A helical minibinder against a peptidyl-prolyl isomerase

The starting design was a 79-residue minibinder that lay with two helices against peptidyl-prolyl cis-trans isomerase C from Poriferisphaera corsica.

Target: MARAVASHILVSTEAEALELKKEIDAGVSSFADLAKQKSQCPSGRAGGSLGEFGQGDMVPEFDAVVFGDIELGKVSEPVKTQFGYHLLIVEKRIG

Starting design: SQREREERREELRRLLKRIQFEREMFEYYEEQYFELKRKIRRGGGSKEDERELRRMEEILRNAREHLRELVEEARRVAQ

Folding the sequences together gives this model.
């Protein structure tokens, strides 16, 4: 029943993910701009937007972060999937 | 029962959305794999590139099998 609006950036290595997180946290670059420049996923062209989705709609590794207690607008620690490392940011949680 | 049909319909919706997302990631990763393979074929690849290519091959094989399993599960749910 829980749903969320979130975005992600996919990169190949944990080191690159951590560098991007550092840039966003420091205010040097926006999440959306770095998604356009760096993300290896098609969603990167839309600033990394995943739109609105429910628990289980995406890969399971995302659920722990997106539907956990991370603060809205805060960039996650790198999340490992079989495709590389993701940064996640949750815009809102619904319901 | 009606409750069982509603649960099955919701399960199918979740499976189809997950399949769509994982297929999109798979296709992008596959493009990167072929790009690296072409680089190596042209003689521009390092030993590190060759190791990466083999790692990517394993990831693609596992992801393709997982997608097949998801599709089969969706078929079972849909009857």
């Amino acid at each position: 029943m829980a749903r969320a609006v979130a975005s992600h950036i996919l990169v190949s290595t944990e080191a690159e993910a951590l560098e991007l997180k550092k840039e966003i946290d420091a205010g040097v670059s926006s999440f959306a701009d770095l998604a356009k420049q760096k993300s290896q996923c098609p969603s990167g062209r839309a600033g990394g937007s995943l739109g609105e989705f429910g628990q289980g709609d995406m890969v399971p590794e995302f659920d722990a972060v997106v539907f956990g207690d991370i603060e809205l607008g805060k960039v996650s620690e790198p999340v490992k999937t079989q495709f590389g490392y993701h940064l996640l940011i949750v815009e809102k949680r619904i319901g | 029962s009606q409750r069982e049909r509603e649960e099955r319909r919701e399960e199918l919706r979740r499976l189809l959305k997950r399949i769509q997302f994982e297929r999109e990631m798979f296709e992008y990763y596959e493009e990167q794999y072929f790009e690296l393979k072409r680089k190596i074929r042209r003689g521009g690849g390092s030993k590190e590139d060759e190791r990466e290519l083999r790692r990517m091959e394993e990831i693609l094989r596992n992801a393709r099998e997982h997608l097949r399993e998801l599709v089969e599960e969706a078929r079972r749910v849909a009857q």

Helix 1 made most of the contacts. Its F21 sat among the target's L50, M58, V59 and F62, its M25 and Y29 met the target's F83, and its Y28 lay along the target's Q40, C41 and P42. Helix 2 reached the target's Q82 and F83. All structures and binding effects here are a prediction model's best guesses, not measurements.

R18Q+E22G was predicted to impair binding. In helix 1, R18 had formed a backbone hydrogen bond with the target's D57 and leaned on its P60, while E22 had rested against its V59. Both mutations shortened side chains, but the model could not place the variant reliably, leaving the cause open.

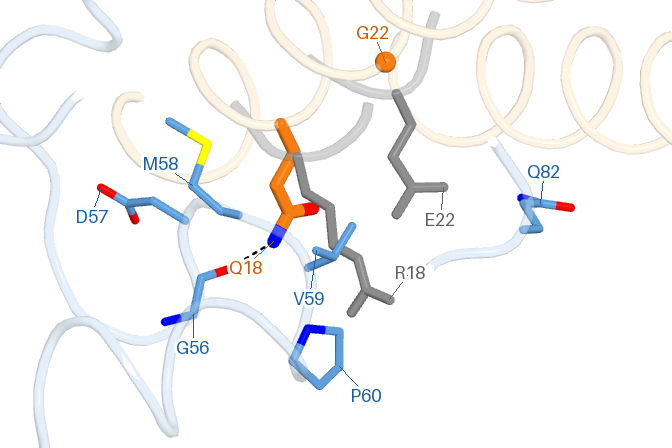
R18Q+E22G near target D57, V59 and P60, with old side chains gray, new ones orange and target residues blue. Dashes in these pictures mark polar contacts in a single prediction; the text counts only contacts that most of the models share.

R18L+E22K+E24D was expected to be a weaker binder than the starting design. It removed a positive charge near the target's D57, reversed a charge beside its V59 and shortened a residue grazing its P42. No dependable pose emerged to show which mattered.

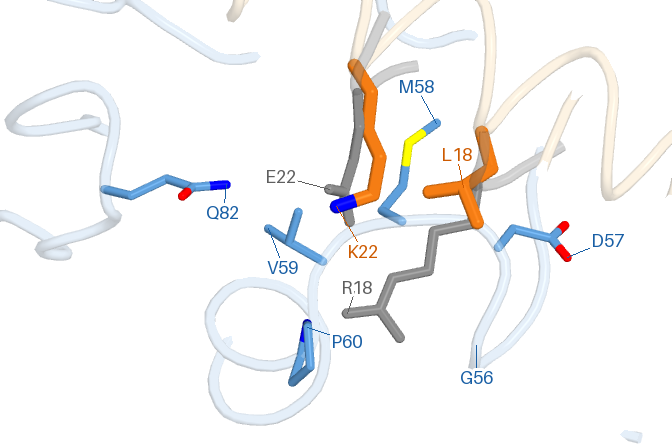
R18L+E22K near target D57, V59 and P60.

With A63L, predicted binding was reduced. A63 in helix 2 had fitted against the target's F83. The variant's placement was uncertain, but this lone mutation suggested too little room for leucine.

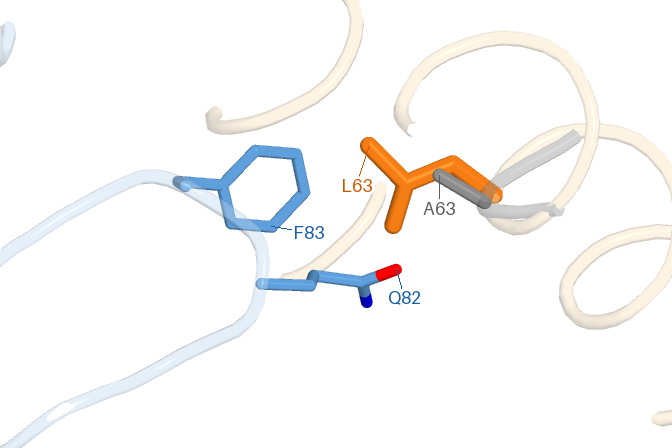
A63L laid onto the earlier design's pose, beside target Q82 and F83.

E22G+L67I was predicted to be deleterious. It removed the side chain that met the target's V59 and altered a helix 2 residue with no steady target contact. Without a trustworthy pose, neither mutation could be singled out.

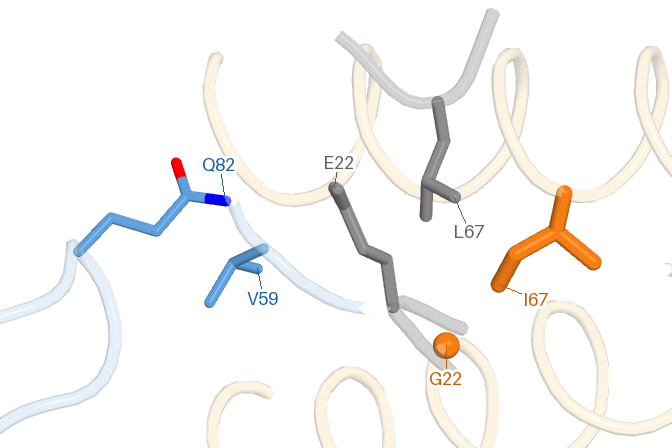
E22G+L67I with target V59 and Q82.

E24D+I59F was less likely to bind, by the model. The binder's E24 had only brushed the target's P42, whereas its I59 had lain against the target's Q82. A phenyl ring may have been too bulky there, though the complex was too uncertain to tell.

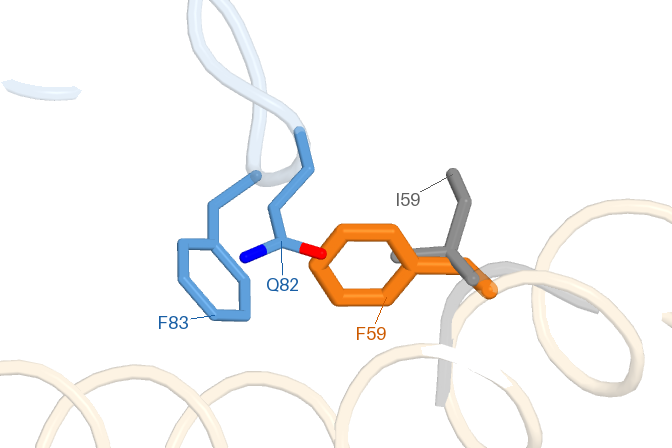
I59F laid onto the earlier design's pose, near target Q82 and F83.

N62G left predicted binding about unchanged. The binder's N62 had hardly reached the target's Q82, so there was probably little to lose. The variant had no reliable pose and was not kept.

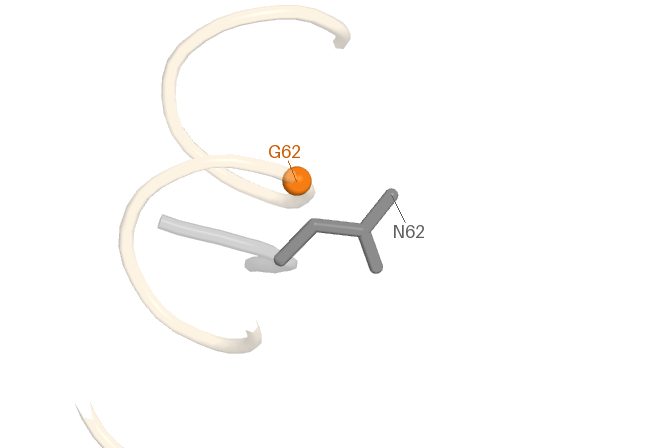
N62G, with no target residue close enough to be drawn.

E22Y+E24V+A63F was expected to be a weaker binder. It put aromatic rings where the binder had met the target's V59 and F83, and a valine near its P42. The model found no convincing arrangement, though crowding at position 63 would agree with A63L.

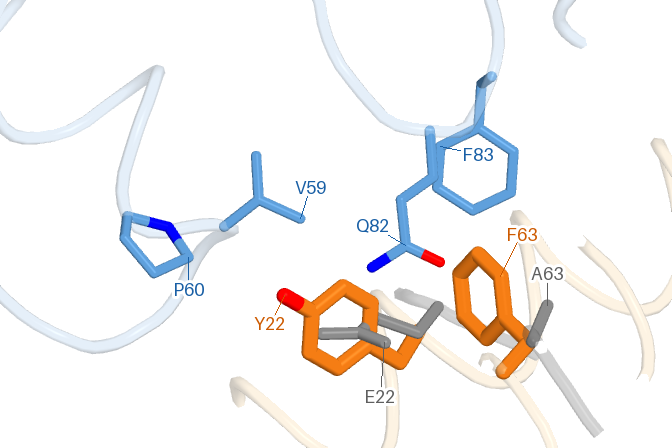
E22Y+A63F near target V59, Q82 and F83.

E24A+Y29Q+R75E was predicted to improve binding greatly and became the running best. Where the binder's Y29 had simply leaned on the target's F83, Q29 hydrogen-bonded to that residue's backbone and to the target's Q40. A glutamine amide can both donate and accept hydrogen bonds, which suits such a polar rim. A24 skimmed the target's P42 as E24 had, and position 75 still made no steady contact. Elsewhere, the binder's E22 reached the target's F83, and its K17 gained a salt bridge with the target's D57 while nearing the like-charged target R3. Q29 offered the clearest explanation, but was not tested alone.

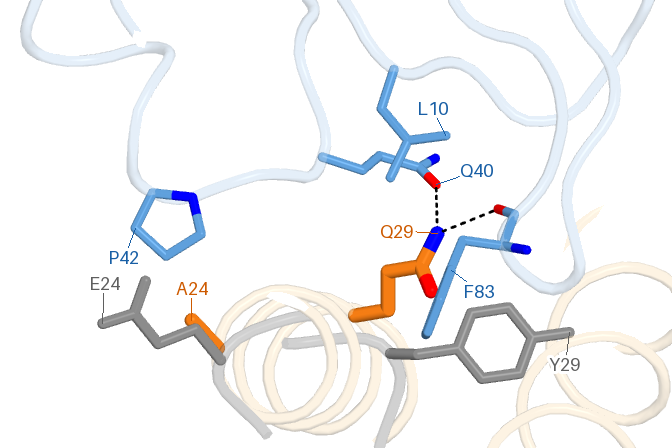
Y29Q+E24A with target Q40, P42 and F83.

M25E+I59T was predicted to impair binding severely relative to the new running best. M25 had nestled against the target's L10, C41 and F83, and E25 lost L10. In helix 2, T59 kept the contact I59 had made with the target's F83 but lost its S12. The binder's F21 also left the target's L50, and R18 lost its backbone hydrogen bond. Placing a carboxylate in a greasy patch was a plausible cost, although threonine may have contributed.

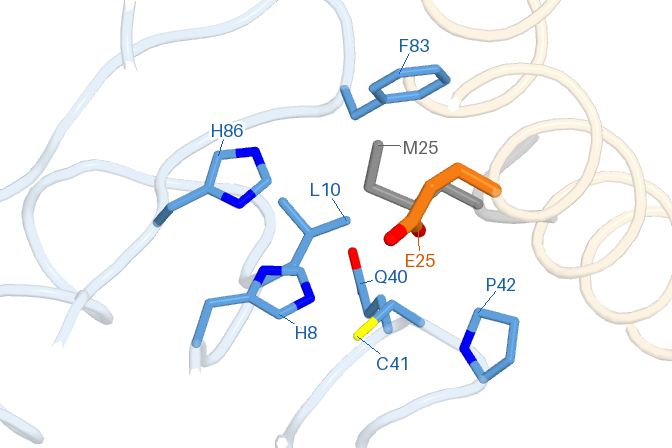
M25E among target L10, C41 and F83.

N62G+L67I was predicted to be beneficial and became the running best. G62, like the asparagine before it, barely reached the target's Q82, while I67 made a faint new contact with its F83. Such small shifts did not explain the gain. Neither mutation had helped in earlier variants, so the pairing or the changed background may have mattered.

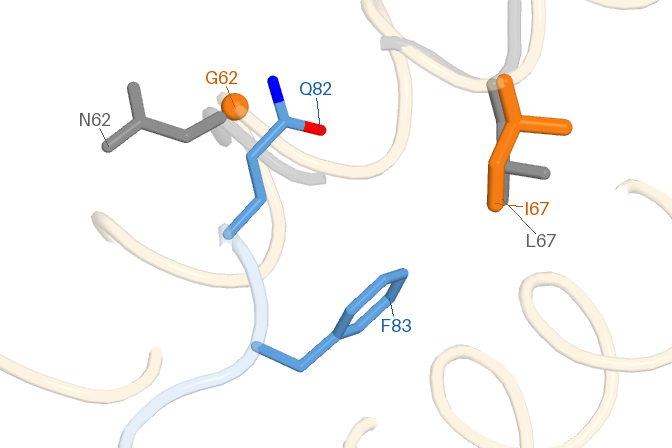
N62G+L67I near target Q82 and F83.

R18F+E22M was far less likely to bind, by the model. R18 had contacted the target's D57, M58 and P60, and E22 its V59 and F83. The hydrophobic replacements gave no credible pose. Arginine's long, flexible chain may suit this loop better than a rigid ring, but its role was not isolated.

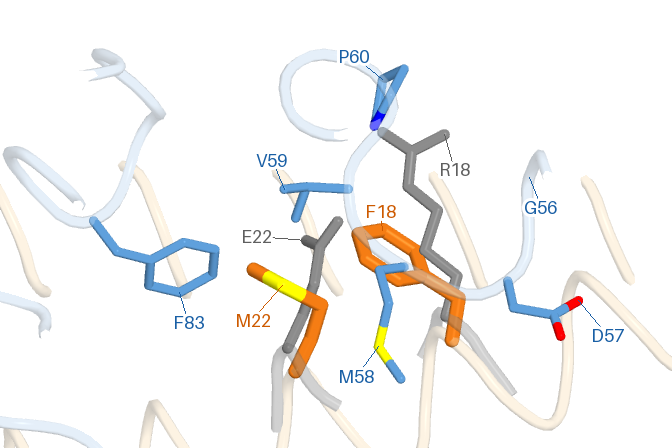
R18F+E22M laid onto the earlier design's pose, near target D57, M58, V59, P60 and F83.

With F26Y+Q32D, predicted binding was sharply reduced. In helix 1, Y26 grazed the target's F83 as F26 had, and D32 brushed its Q40, where Q32 had made no steady contact. Elsewhere, the binder's A24 lost the target's P42 and R18 lost its backbone hydrogen bond. Aspartate is a poor helix former, but the contacts did not account for so large a drop.

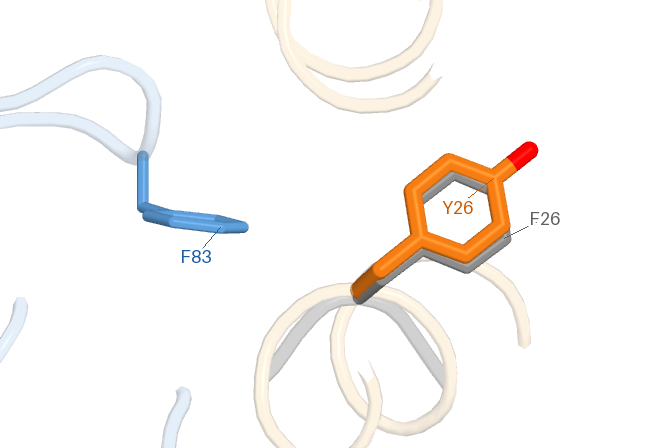
F26Y beside target F83.

E22G alone was expected to be a stronger binder and became the running best. E22 had pressed against the target's V59 and F83, whereas G22 only skimmed F83. The binder's R18 gained the target's G56, I59 gained its S12 and H66 gained its F83, although R18's backbone hydrogen bond and Q29's packing against F83 were lost. Removing a charged side chain from between hydrophobic residues may have let the helices settle differently. The earlier variants containing E22G had carried other mutations and a different background.

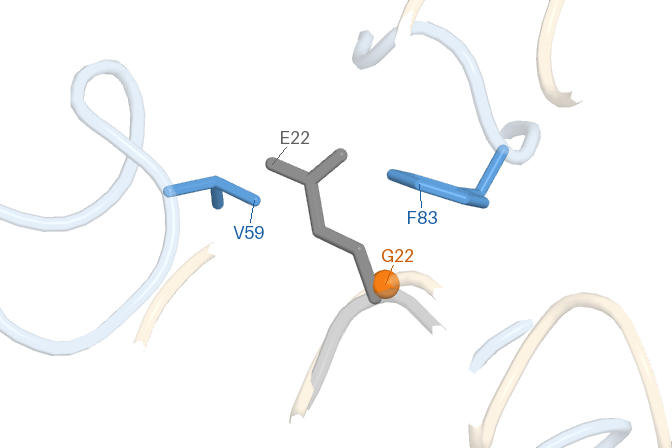
E22G beside target V59 and F83.

G22E+H66F was predicted to be strongly deleterious. It restored the glutamate and replaced a helix 2 histidine that lay against the target's Q82 and F83. The model could not settle on a pose. Undoing the previous gain probably cost something, so H66F could not be judged separately.

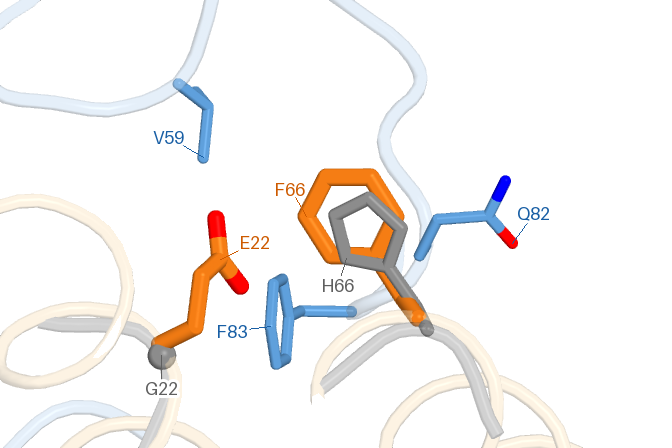
H66F+G22E laid onto the earlier design's pose, near target V59, Q82 and F83.

M25L+A63F+H66S was expected to be a much weaker binder. All three original residues had touched the target's F83, with M25 also reaching its L10 and C41. No reliable pose remained, but branching at 25, bulk at 63 and shortening at 66 could each have spoiled the fit around that ring.

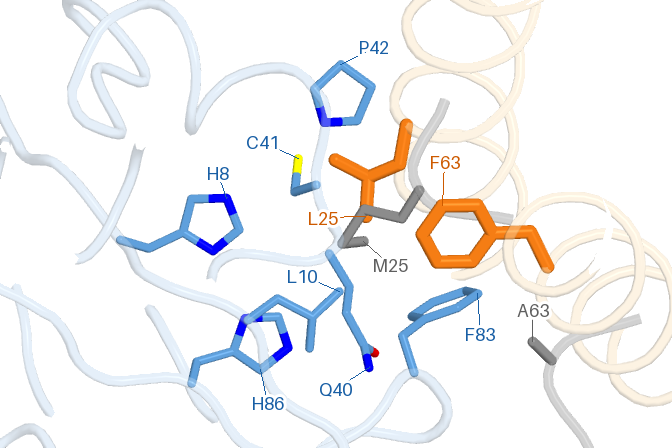
M25L+A63F with target L10, C41 and F83.

For F21L+G22A+R55H, predicted binding was greatly reduced. The binder's F21 had filled the pocket formed by the target's L50, M58, V59 and F62, G22 had lain near its F83, and R55 had rested on its T13. Leucine may have underfilled the pocket, though with several mutations and an uncertain pose this was only an inference.

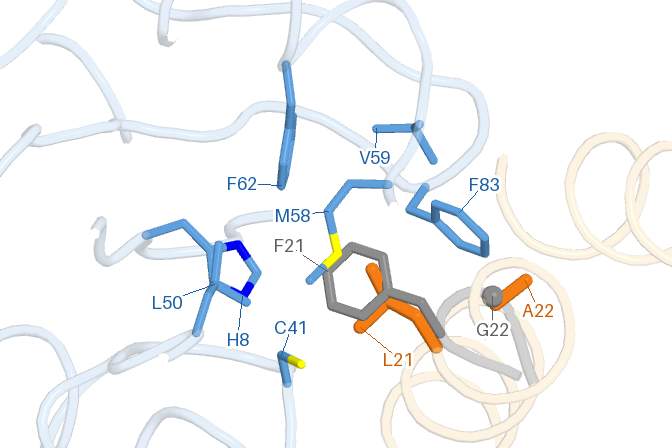
F21L+G22A near target L50, M58, V59, F62 and F83.

R18H+F21L+Q29Y was predicted to impair binding heavily. It shortened the side chain lying along the target's G56, M58 and P60, shrank the pocket residue, and removed the amide that had bonded to the target's Q40 and F83 backbone. The model gave no firm placement to apportion the loss.

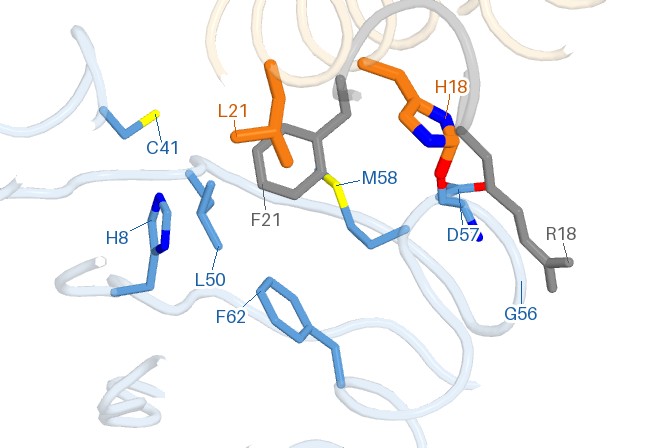
F21L+R18H near target L50, G56, M58 and F62.

The best design overall carried E22G+E24A+Y29Q+N62G+L67I+R75E. It was expected to be a much stronger binder than the starting design, and its interface was predicted with confidence.

Final design: SQREREERREELRRLLKRIQFGRAMFEYQEEQYFELKRKIRRGGGSKEDERELRRMEEILRGAREHIRELVEEAERVAQ

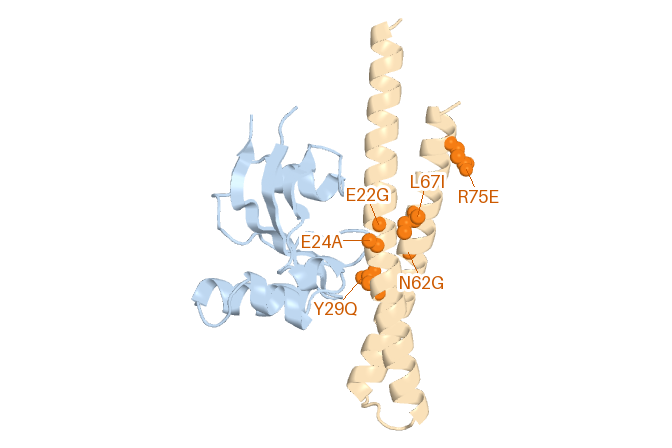
The whole final complex, with the target pale blue, the binder pale orange and side chains that differ from the start as orange spheres.

The predictions favored a hydrophobic center on helix 1, with phenylalanine at 21 in the target's L50, M58, V59 and F62 pocket and methionine at 25 against its L10, C41 and F83. Around it, the favored binder had lysine at 17 pairing with the target's D57, arginine at 18 along the neighboring loop, tyrosine at 28 over the target's Q40 to P42, and glutamine at 29 bonding to Q40 and the F83 backbone. The target's F83 was enclosed by the binder's I59, A63, H66 and I67, and glycine was preferred to glutamate at 22 once the other mutations were in place.

The predictions argued against bulk at binder position 63 and, less directly, against a charge at 25, a smaller residue at 21, replacing R18 or returning to tyrosine at 29. Those latter cautions came from combined mutations, so they are leads to test one at a time.